# Nanobody swaps against a bacterial VapC toxin

The target was a VapC family toxin from a bacterial type II toxin-antitoxin system. The site was a mostly helical surface with a mix of nonpolar and charged side chains.

Target sequence: MKTKRLLDSYAVLAYLNGEPAAEAVEQAMKDAEDSGSSLLMSEINIGEVYYILSRKRGPEKADYFFDTILKGLPIEGLPVDFSLILQASRLKAKYPLSYADCFAAAQAIRSEASILTGDPEFKAVEELVTIEWLA

Starting nanobody: DVQLVESGGGLVQPGGSLRLSCAASGFTPGTSKMGWFRQAPGKEREFIGSILTFNGKAFYAVSEKGRFTISRDNSKNTLYLQMNSLRPEDTAVYYCAAGNILGEGEEYYYWGQGTLVTVSS

Here is the predicted structure of the unmutated complex.
């Protein structure tokens, strides 16, 4: 049985910037393609990558990522409905995570997926979801 | 360090075709994109297109009109540029480059020395 894997913004930014974790993210994407599947990612966290790139590199780079690069990556964006917002909000009320990380955690729980990240904040939810640490 | 060596340039008649090759060696972490550029005499260097190394997905400059195709040998670090329907204005030195995913400019750290393509009657 294949375990689904979900990326947060940390993982994608590491890949895009060529950070040390990029090699592990590339391998995860290659493994997904080889098995005919995709890595998961909340659309909230895709938006997080967008605004971080827009701030640091300018809106043209962020648009290039969103319109061109992302479509060439084996990443399935997961939409946000109101029930997910409530689930993420309950996590925010209970755990010391940013709101965006609560969406990643809520999406992973709903999808029965592990989270692939190096963001240490996710240690707070290890009792709820499997974390695959990048660094 | 990554080392890039272009080959396949030469003289070709208008309407002809040519395939350029770029042999890559010494690949390092964080070098996840390769690309083709050209520079005609007296003009600035022009981006043609790029390819992601892990899956071979190619992306082309907005100005590219579909005459050029970028591909990569899955088993080798060899990048190709297939050029069809060549015109005199395609005369330029063609460069292979490698770098990071984002951007069209300074995200390329390694450059070949170029191969000359001349399109003339």
């Amino acid at each position: 049985m294949k375990t689904k894997r979900l990326l947060d913004s940390y993982a994608v930014l590491a890949y895009l910037n060529g950070e040390p974790a990029a090699e592990a993210v590339e391998q995860a994407m290659k493994d997904a393609e080889d098995s005919g599947s995709s890595l998961l990612m909340s659309e909230i966290n895709i938006g997080e990558v967008y605004y971080i790139l827009s701030r640091k590199r300018g809106p043209e780079k962020a648009d290039y990522f969103f319109d061109t690069i992302l479509k060439g990556l084996p990443i399935e964006g997961l939409p946000v409905d109101f029930s997910l917002i409530l689930q993420a909000s309950r996590l925010k009320a209970k755990y010391p995570l940013s709101y965006a990380d609560c969406f990643a955690a809520a999406q992973a729980i709903r999808s029965e997926a592990s989270i692939l990240t190096g963001d240490p904040e996710f240690k707070a939810v290890e009792e709820l979801v499997t974390i695959e640490w990048l660094a | 360090d990554v080392q890039l060596v272009e080959s396949g340039g030469g003289l070709v008649q208008p309407g002809g075709s040519l395939r350029l090759s770029c042999a890559a060696s010494g690949f390092t972490p964080g070098t996840s994109k390769m690309g083709w550029f050209r520079q005609a005499p007296g003009k600035e260097r022009e981006f043609i297109g790029s390819i992601l190394t892990f899956n071979g997905k190619a992306f082309y400059a907005v100005s590219e009109k579909g005459r050029f195709t970028i591909s990569r040998d899955n088993s080798k670090n060899t990048l190709y540029l297939q050029m069809n329907s060549l015109r005199p204005e395609d005369t330029a030195v063609y460069y292979c480059a490698a770098g990071n995913i984002l951007g069209e400019g300074e995200e390329y750290y390694y450059w070949g020395q170029g191969t000359l393509v001349t399109v003339s009657s």

All structures and binding effects described here were predicted by a model, and none was measured in an experiment. Numbering runs sequentially along each chain rather than by an antibody scheme. Each mutant was made from, and compared with, the best design so far, called the template.

## CDR1 and CDR2 near target Y15

S32D, in CDR1, made predicted binding weaker. The serine had rested against target Y15, and with aspartate the complex could not be placed reliably. A negative charge may have been unwelcome beside that ring and the nearby target E26.

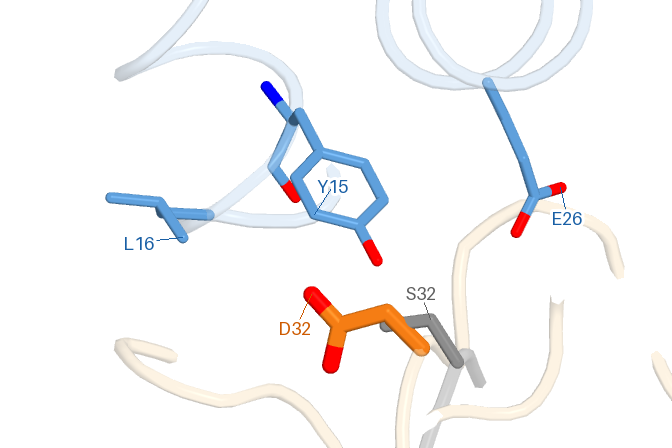
S32D with target Y15, L16 and E26, showing the old side chain in gray, the new one in orange and target residues in blue. Only one of the repeated predictions is pictured each time, with dashes for its possible hydrogen bonds; the description keeps to bonds found in a majority of the models.

With L52S, in CDR2, the modelled interaction got weaker. The leucine had only grazed target Y15, G72 and L73, yet the mutant had no dependable pose. Such light contacts hardly explained the loss, so the leucine may have been supporting the binder's own loop.

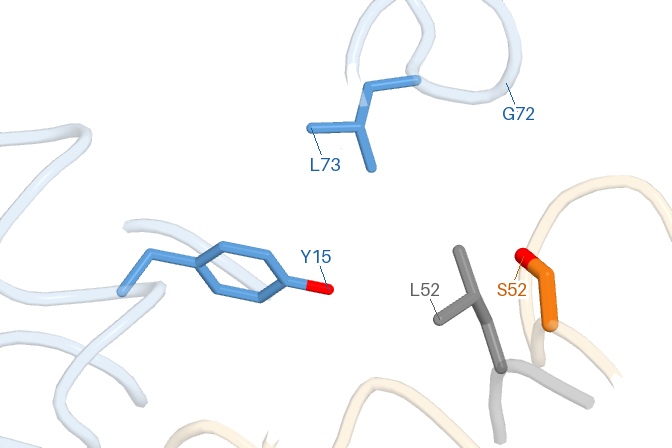
L52S beside target Y15, G72 and L73.

## CDR3 around target L16

I101L left predicted binding about the same. Both side chains lay against target Y15, L16 and I69, suggesting that this nonpolar patch accepted either branching pattern. The template kept I101.

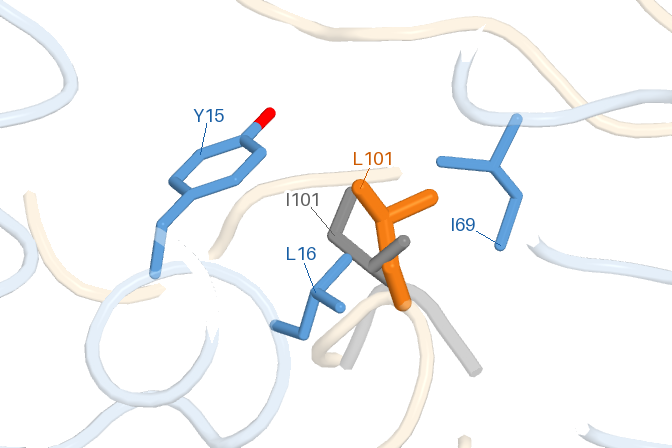
I101L with target Y15, L16 and I69.

L102W made no real difference to the modelled interaction. Leucine had touched target L16 and L53. Tryptophan kept both, reached target N17, R57 and F65, and hydrogen bonded to target N17 and the L16 backbone. The cost of fitting a large ring or stripping water from polar groups may have offset the extra contacts, and L102 stayed.

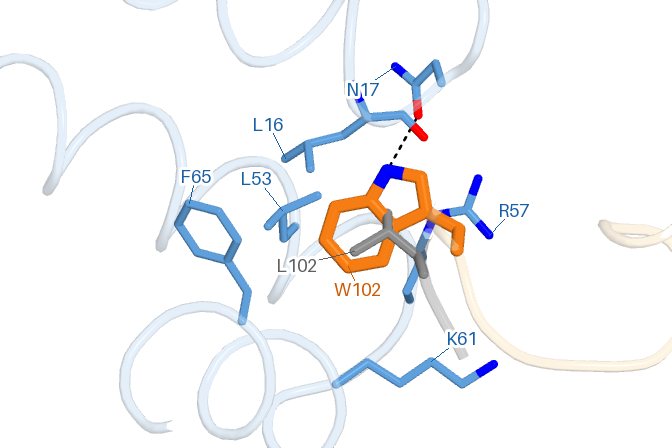
L102W among target L16, N17, L53, R57, K61 and F65.

## The CDR2 aromatic and the CDR1 edge

Predicted binding was weaker with F54R. The phenylalanine had sat against target Y15, M29, L73 and P74, while the arginine mutant gave no trustworthy pose. A flexible, charged side chain was probably a poor cover for this largely hydrophobic cluster, even with glutamates nearby.

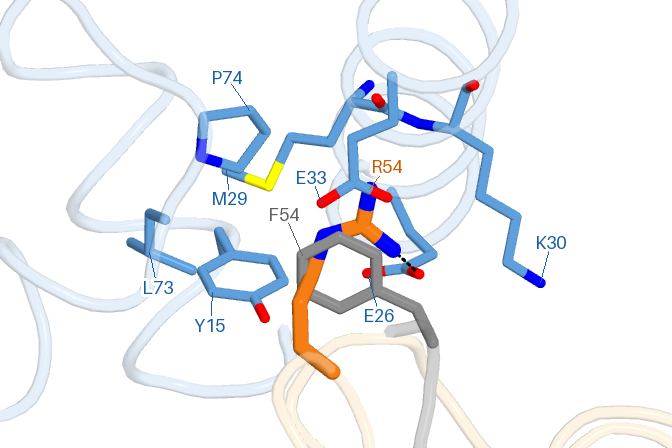
F54R with target Y15, E26, M29, K30, E33, L73 and P74.

F54Q weakened the modelled interaction. Glutamine replaced the same ring, and the binding geometry was again uncertain. Since glutamine is neutral, the loss of nonpolar surface seemed a better explanation for both mutants than charge alone.

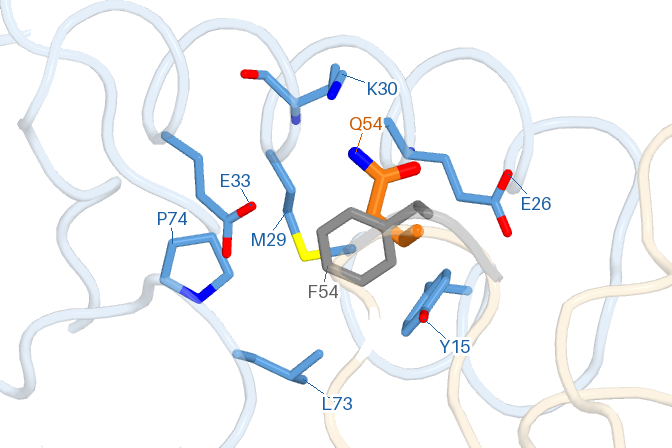
F54Q laid onto the template's pose, with target residues including Y15, M29, L73 and P74.

P29S, in CDR1, made predicted binding stronger, and this mutant became the template. Proline had made no consistent contact, whereas serine settled against target E23. A small polar residue suits an acidic neighbor, and removing proline's backbone restraint may also have let the loop move closer.

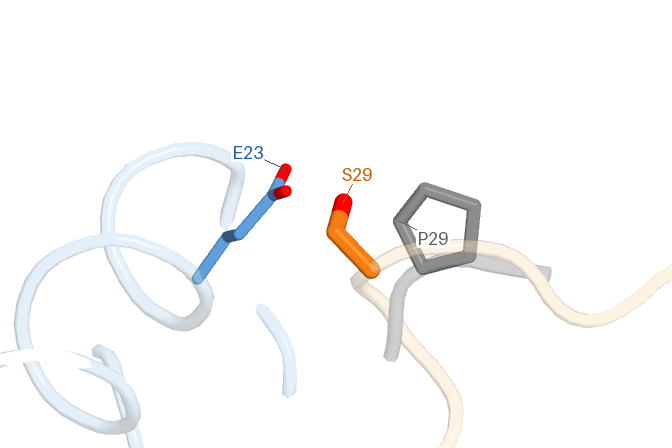
P29S beside target E23.

With S29F, the modelled interaction got much weaker. Serine's fit against target E23 gave way to a complex with no well-defined arrangement. A bulky hydrophobic ring probably suited this charged spot poorly, so S29 remained.

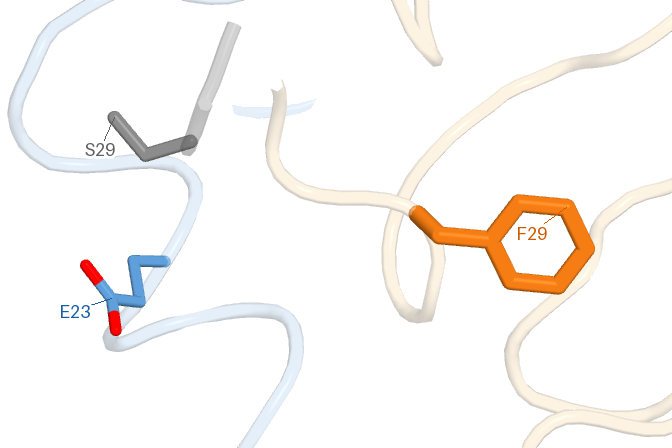
S29F laid onto the template's pose, beside target E23.

F54W gave weaker predicted binding. In this template, phenylalanine contacted target E26 and K30 as well as Y15, M29, L73 and P74. Tryptophan hydrogen bonded to target Y15 and reached E33, but no longer packed against Y15 or L73. Binder F59 gained target G72, while binder S32 lost target Y15 and binder N55 lost its bond to the target G72 backbone. The larger ring apparently unsettled its neighbors.

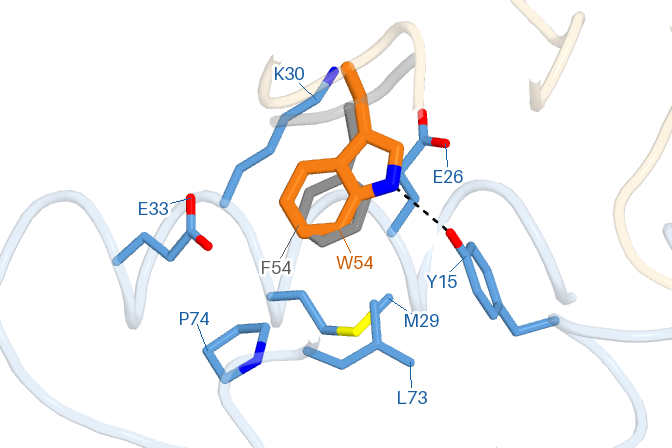
F54W with target Y15, E26, M29, K30, E33, L73 and P74.

The modelled interaction was weaker after F54V. Valine held on to target E26, M29 and K30 but lost Y15, L73 and P74. A new contact from binder L52 to target G72 and a hydrogen bond from binder T53 to target E26 did not compensate. The position seemed to need phenylalanine's size and shape as well as its hydrophobicity.

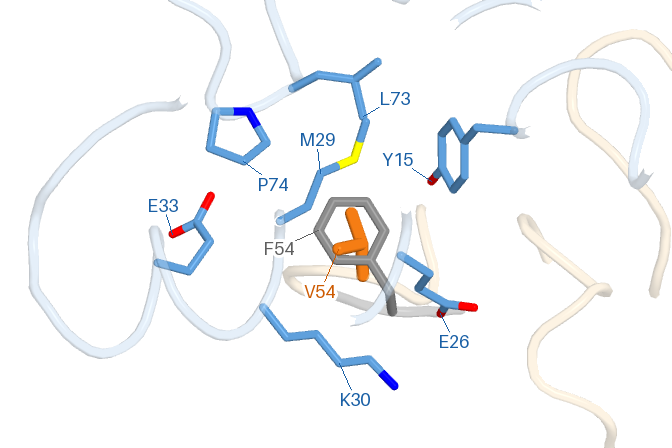
F54V with target Y15, E26, M29, K30, E33, L73 and P74.

## The middle of CDR3

G103S made predicted binding much stronger and was carried forward. Glycine had only brushed target R57, and serine only brushed target Y64, so direct contact did not explain the gain. Elsewhere, binder N100 gained a hydrogen bond to the target L16 backbone, the binder L102 backbone gained one to target K61, and binder F59 reached target G72. Binder S32 and F54 lost contact with target Y15, as did binder N100 with target N17. Serine, being less flexible than glycine, may have favored a loop shape that aligned the new bonds.

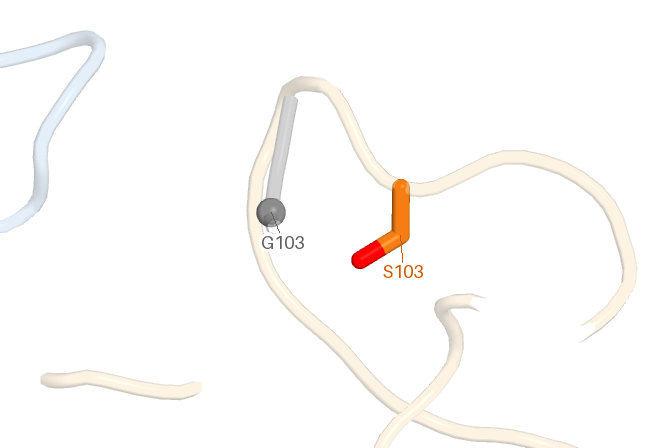
G103S with the old binder laid onto the new pose and no target residue close enough to draw.

With I101V, the modelled interaction got stronger, and the swap joined P29S and G103S in the template. Valine met target Y15, L16 and I69 just as isoleucine had, so the contacts left the gain unexplained. Given that leucine had been neutral on an earlier template, a slightly smaller side chain may simply have fitted more easily.

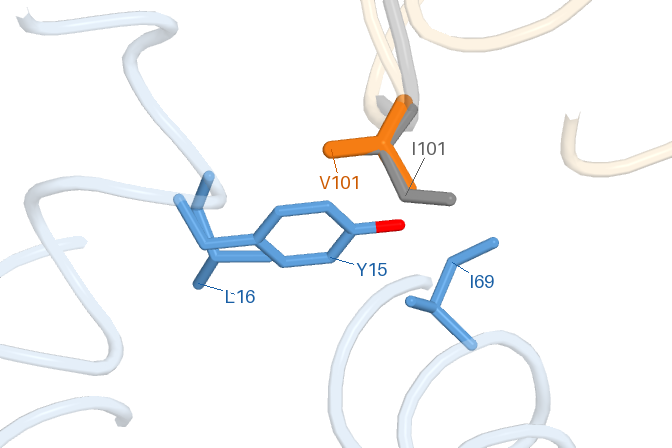
I101V with target Y15, L16 and I69.

## CDR2 and CDR1 around target I69 and G72

Predicted binding was much weaker with L52Y. Where leucine had skimmed the surface, tyrosine pressed on target G72 and L73 and hydrogen bonded to the target I69 backbone. Binder S32 and L102 also gained target Y15 and I69, respectively. However, binder F59 lost target T68, I69 and G72, suggesting that the new ring displaced a more useful one.

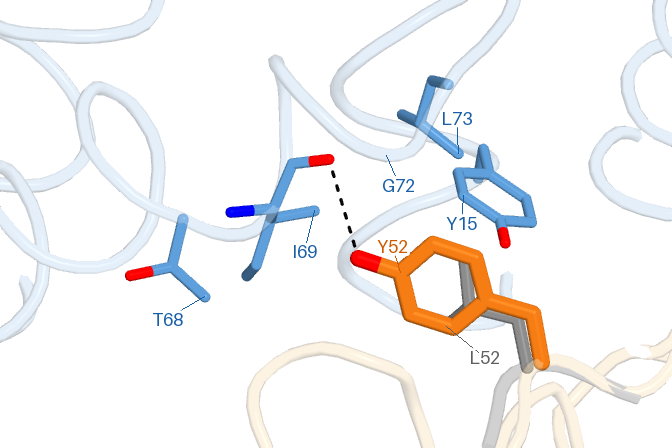
L52Y among target Y15, T68, I69, G72 and L73.

L52W made the modelled interaction much weaker. Tryptophan lay against target I69, G72 and L73, and binder S32, T53 and F54 picked up contacts. Yet binder F59 lost target T68 and I69, and binder K57 lost target G72. With serine and both aromatics disfavored, leucine appeared to fill this space without crowding its neighbors.

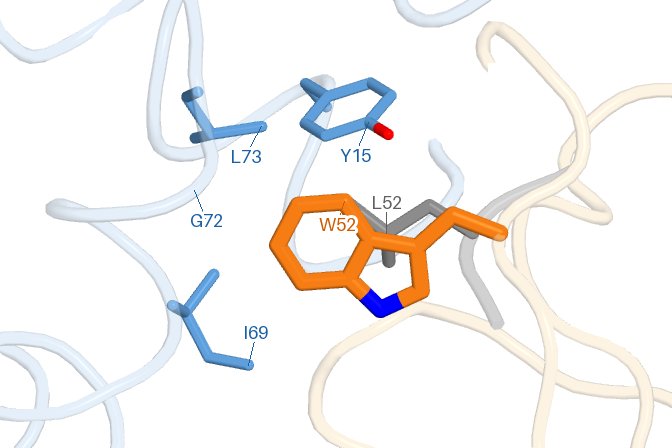
L52W with target Y15, I69, G72 and L73.

K33W, in CDR1, led to much weaker predicted binding. Lysine's hydrogen bond to target Y64 was exchanged for packing against target I69. Binder N100 lost its bond to the target L16 backbone, and binder N55 and L102 lost packing against target E33 and F65, respectively. Gains elsewhere, including a salt bridge from binder E107 to target R57, did not make up for this. The bulky ring may have disturbed how CDR3 sat.

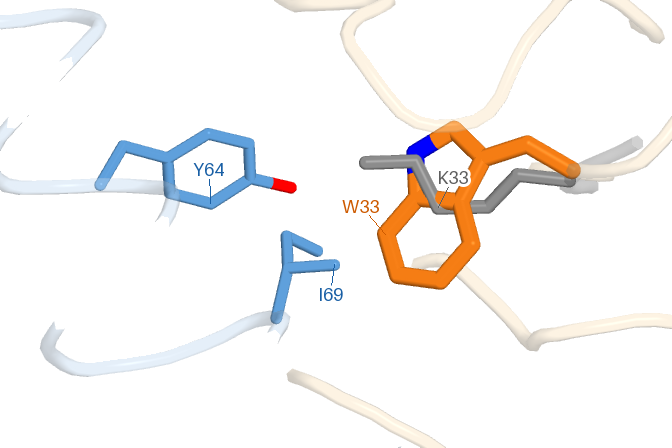
K33W beside target Y64 and I69.

After N55Q, in CDR2, the modelled interaction got much weaker. Asparagine had hydrogen bonded to both target E33 and the G72 backbone. Glutamine instead bonded to the target I69 backbone and leaned on G72 and L73, and the binder shifted. Despite some new contacts, binder F54, K57 and F59 lost target E26, G72 and I69, respectively. One extra methylene apparently put the amide out of register with its original partners.

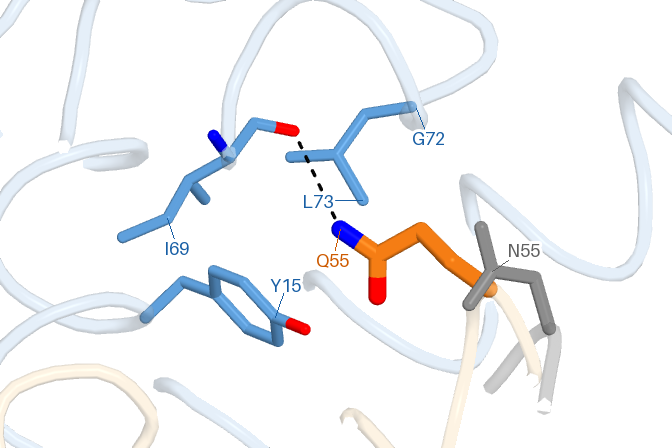
N55Q with the old binder laid onto the new pose, showing target Y15, I69, G72 and L73.

## The interface as a whole

The best design was P29S+G103S+I101V. Its predicted binding was much stronger than the starting nanobody's, and its interface was modelled with confidence.

Final nanobody: DVQLVESGGGLVQPGGSLRLSCAASGFTSGTSKMGWFRQAPGKEREFIGSILTFNGKAFYAVSEKGRFTISRDNSKNTLYLQMNSLRPEDTAVYYCAAGNVLSEGEEYYYWGQGTLVTVSS

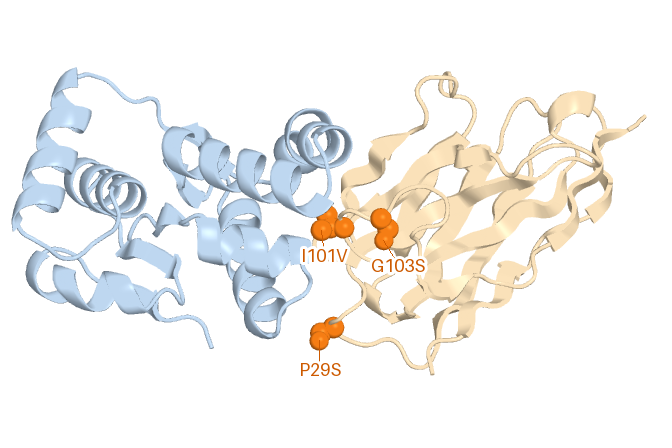
The final complex, with the target in pale blue, the binder in pale orange and the side chains changed by P29S+G103S+I101V as orange spheres.

The predictions favored closely sized nonpolar side chains at the center: binder F54 against target Y15, M29, L73 and P74, binder V101 against target Y15, L16 and I69, and binder L102 against target L16, L53 and F65. Binder F59, never swapped itself, covered target T68, I69 and G72, with a medium aliphatic residue preferred at binder position 52.

Among polar contacts, the models favored the short amide of binder N55 between target E33 and G72, and binder K33 reaching target Y64. The best design also had binder N100 bonded to the target L16 backbone and salt bridges from binder E104 and E107 to target K61, though these were not tested directly. Serine was preferred at binder positions 29 and 103.

On the binder, the predictions argued against aspartate at 32, any of the tried replacements for F54, a longer amide at 55, serine at 52, and aromatic bulk at 29, 33 or 52. Larger side chains often made new contacts, but usually at the expense of ones their neighbors already had.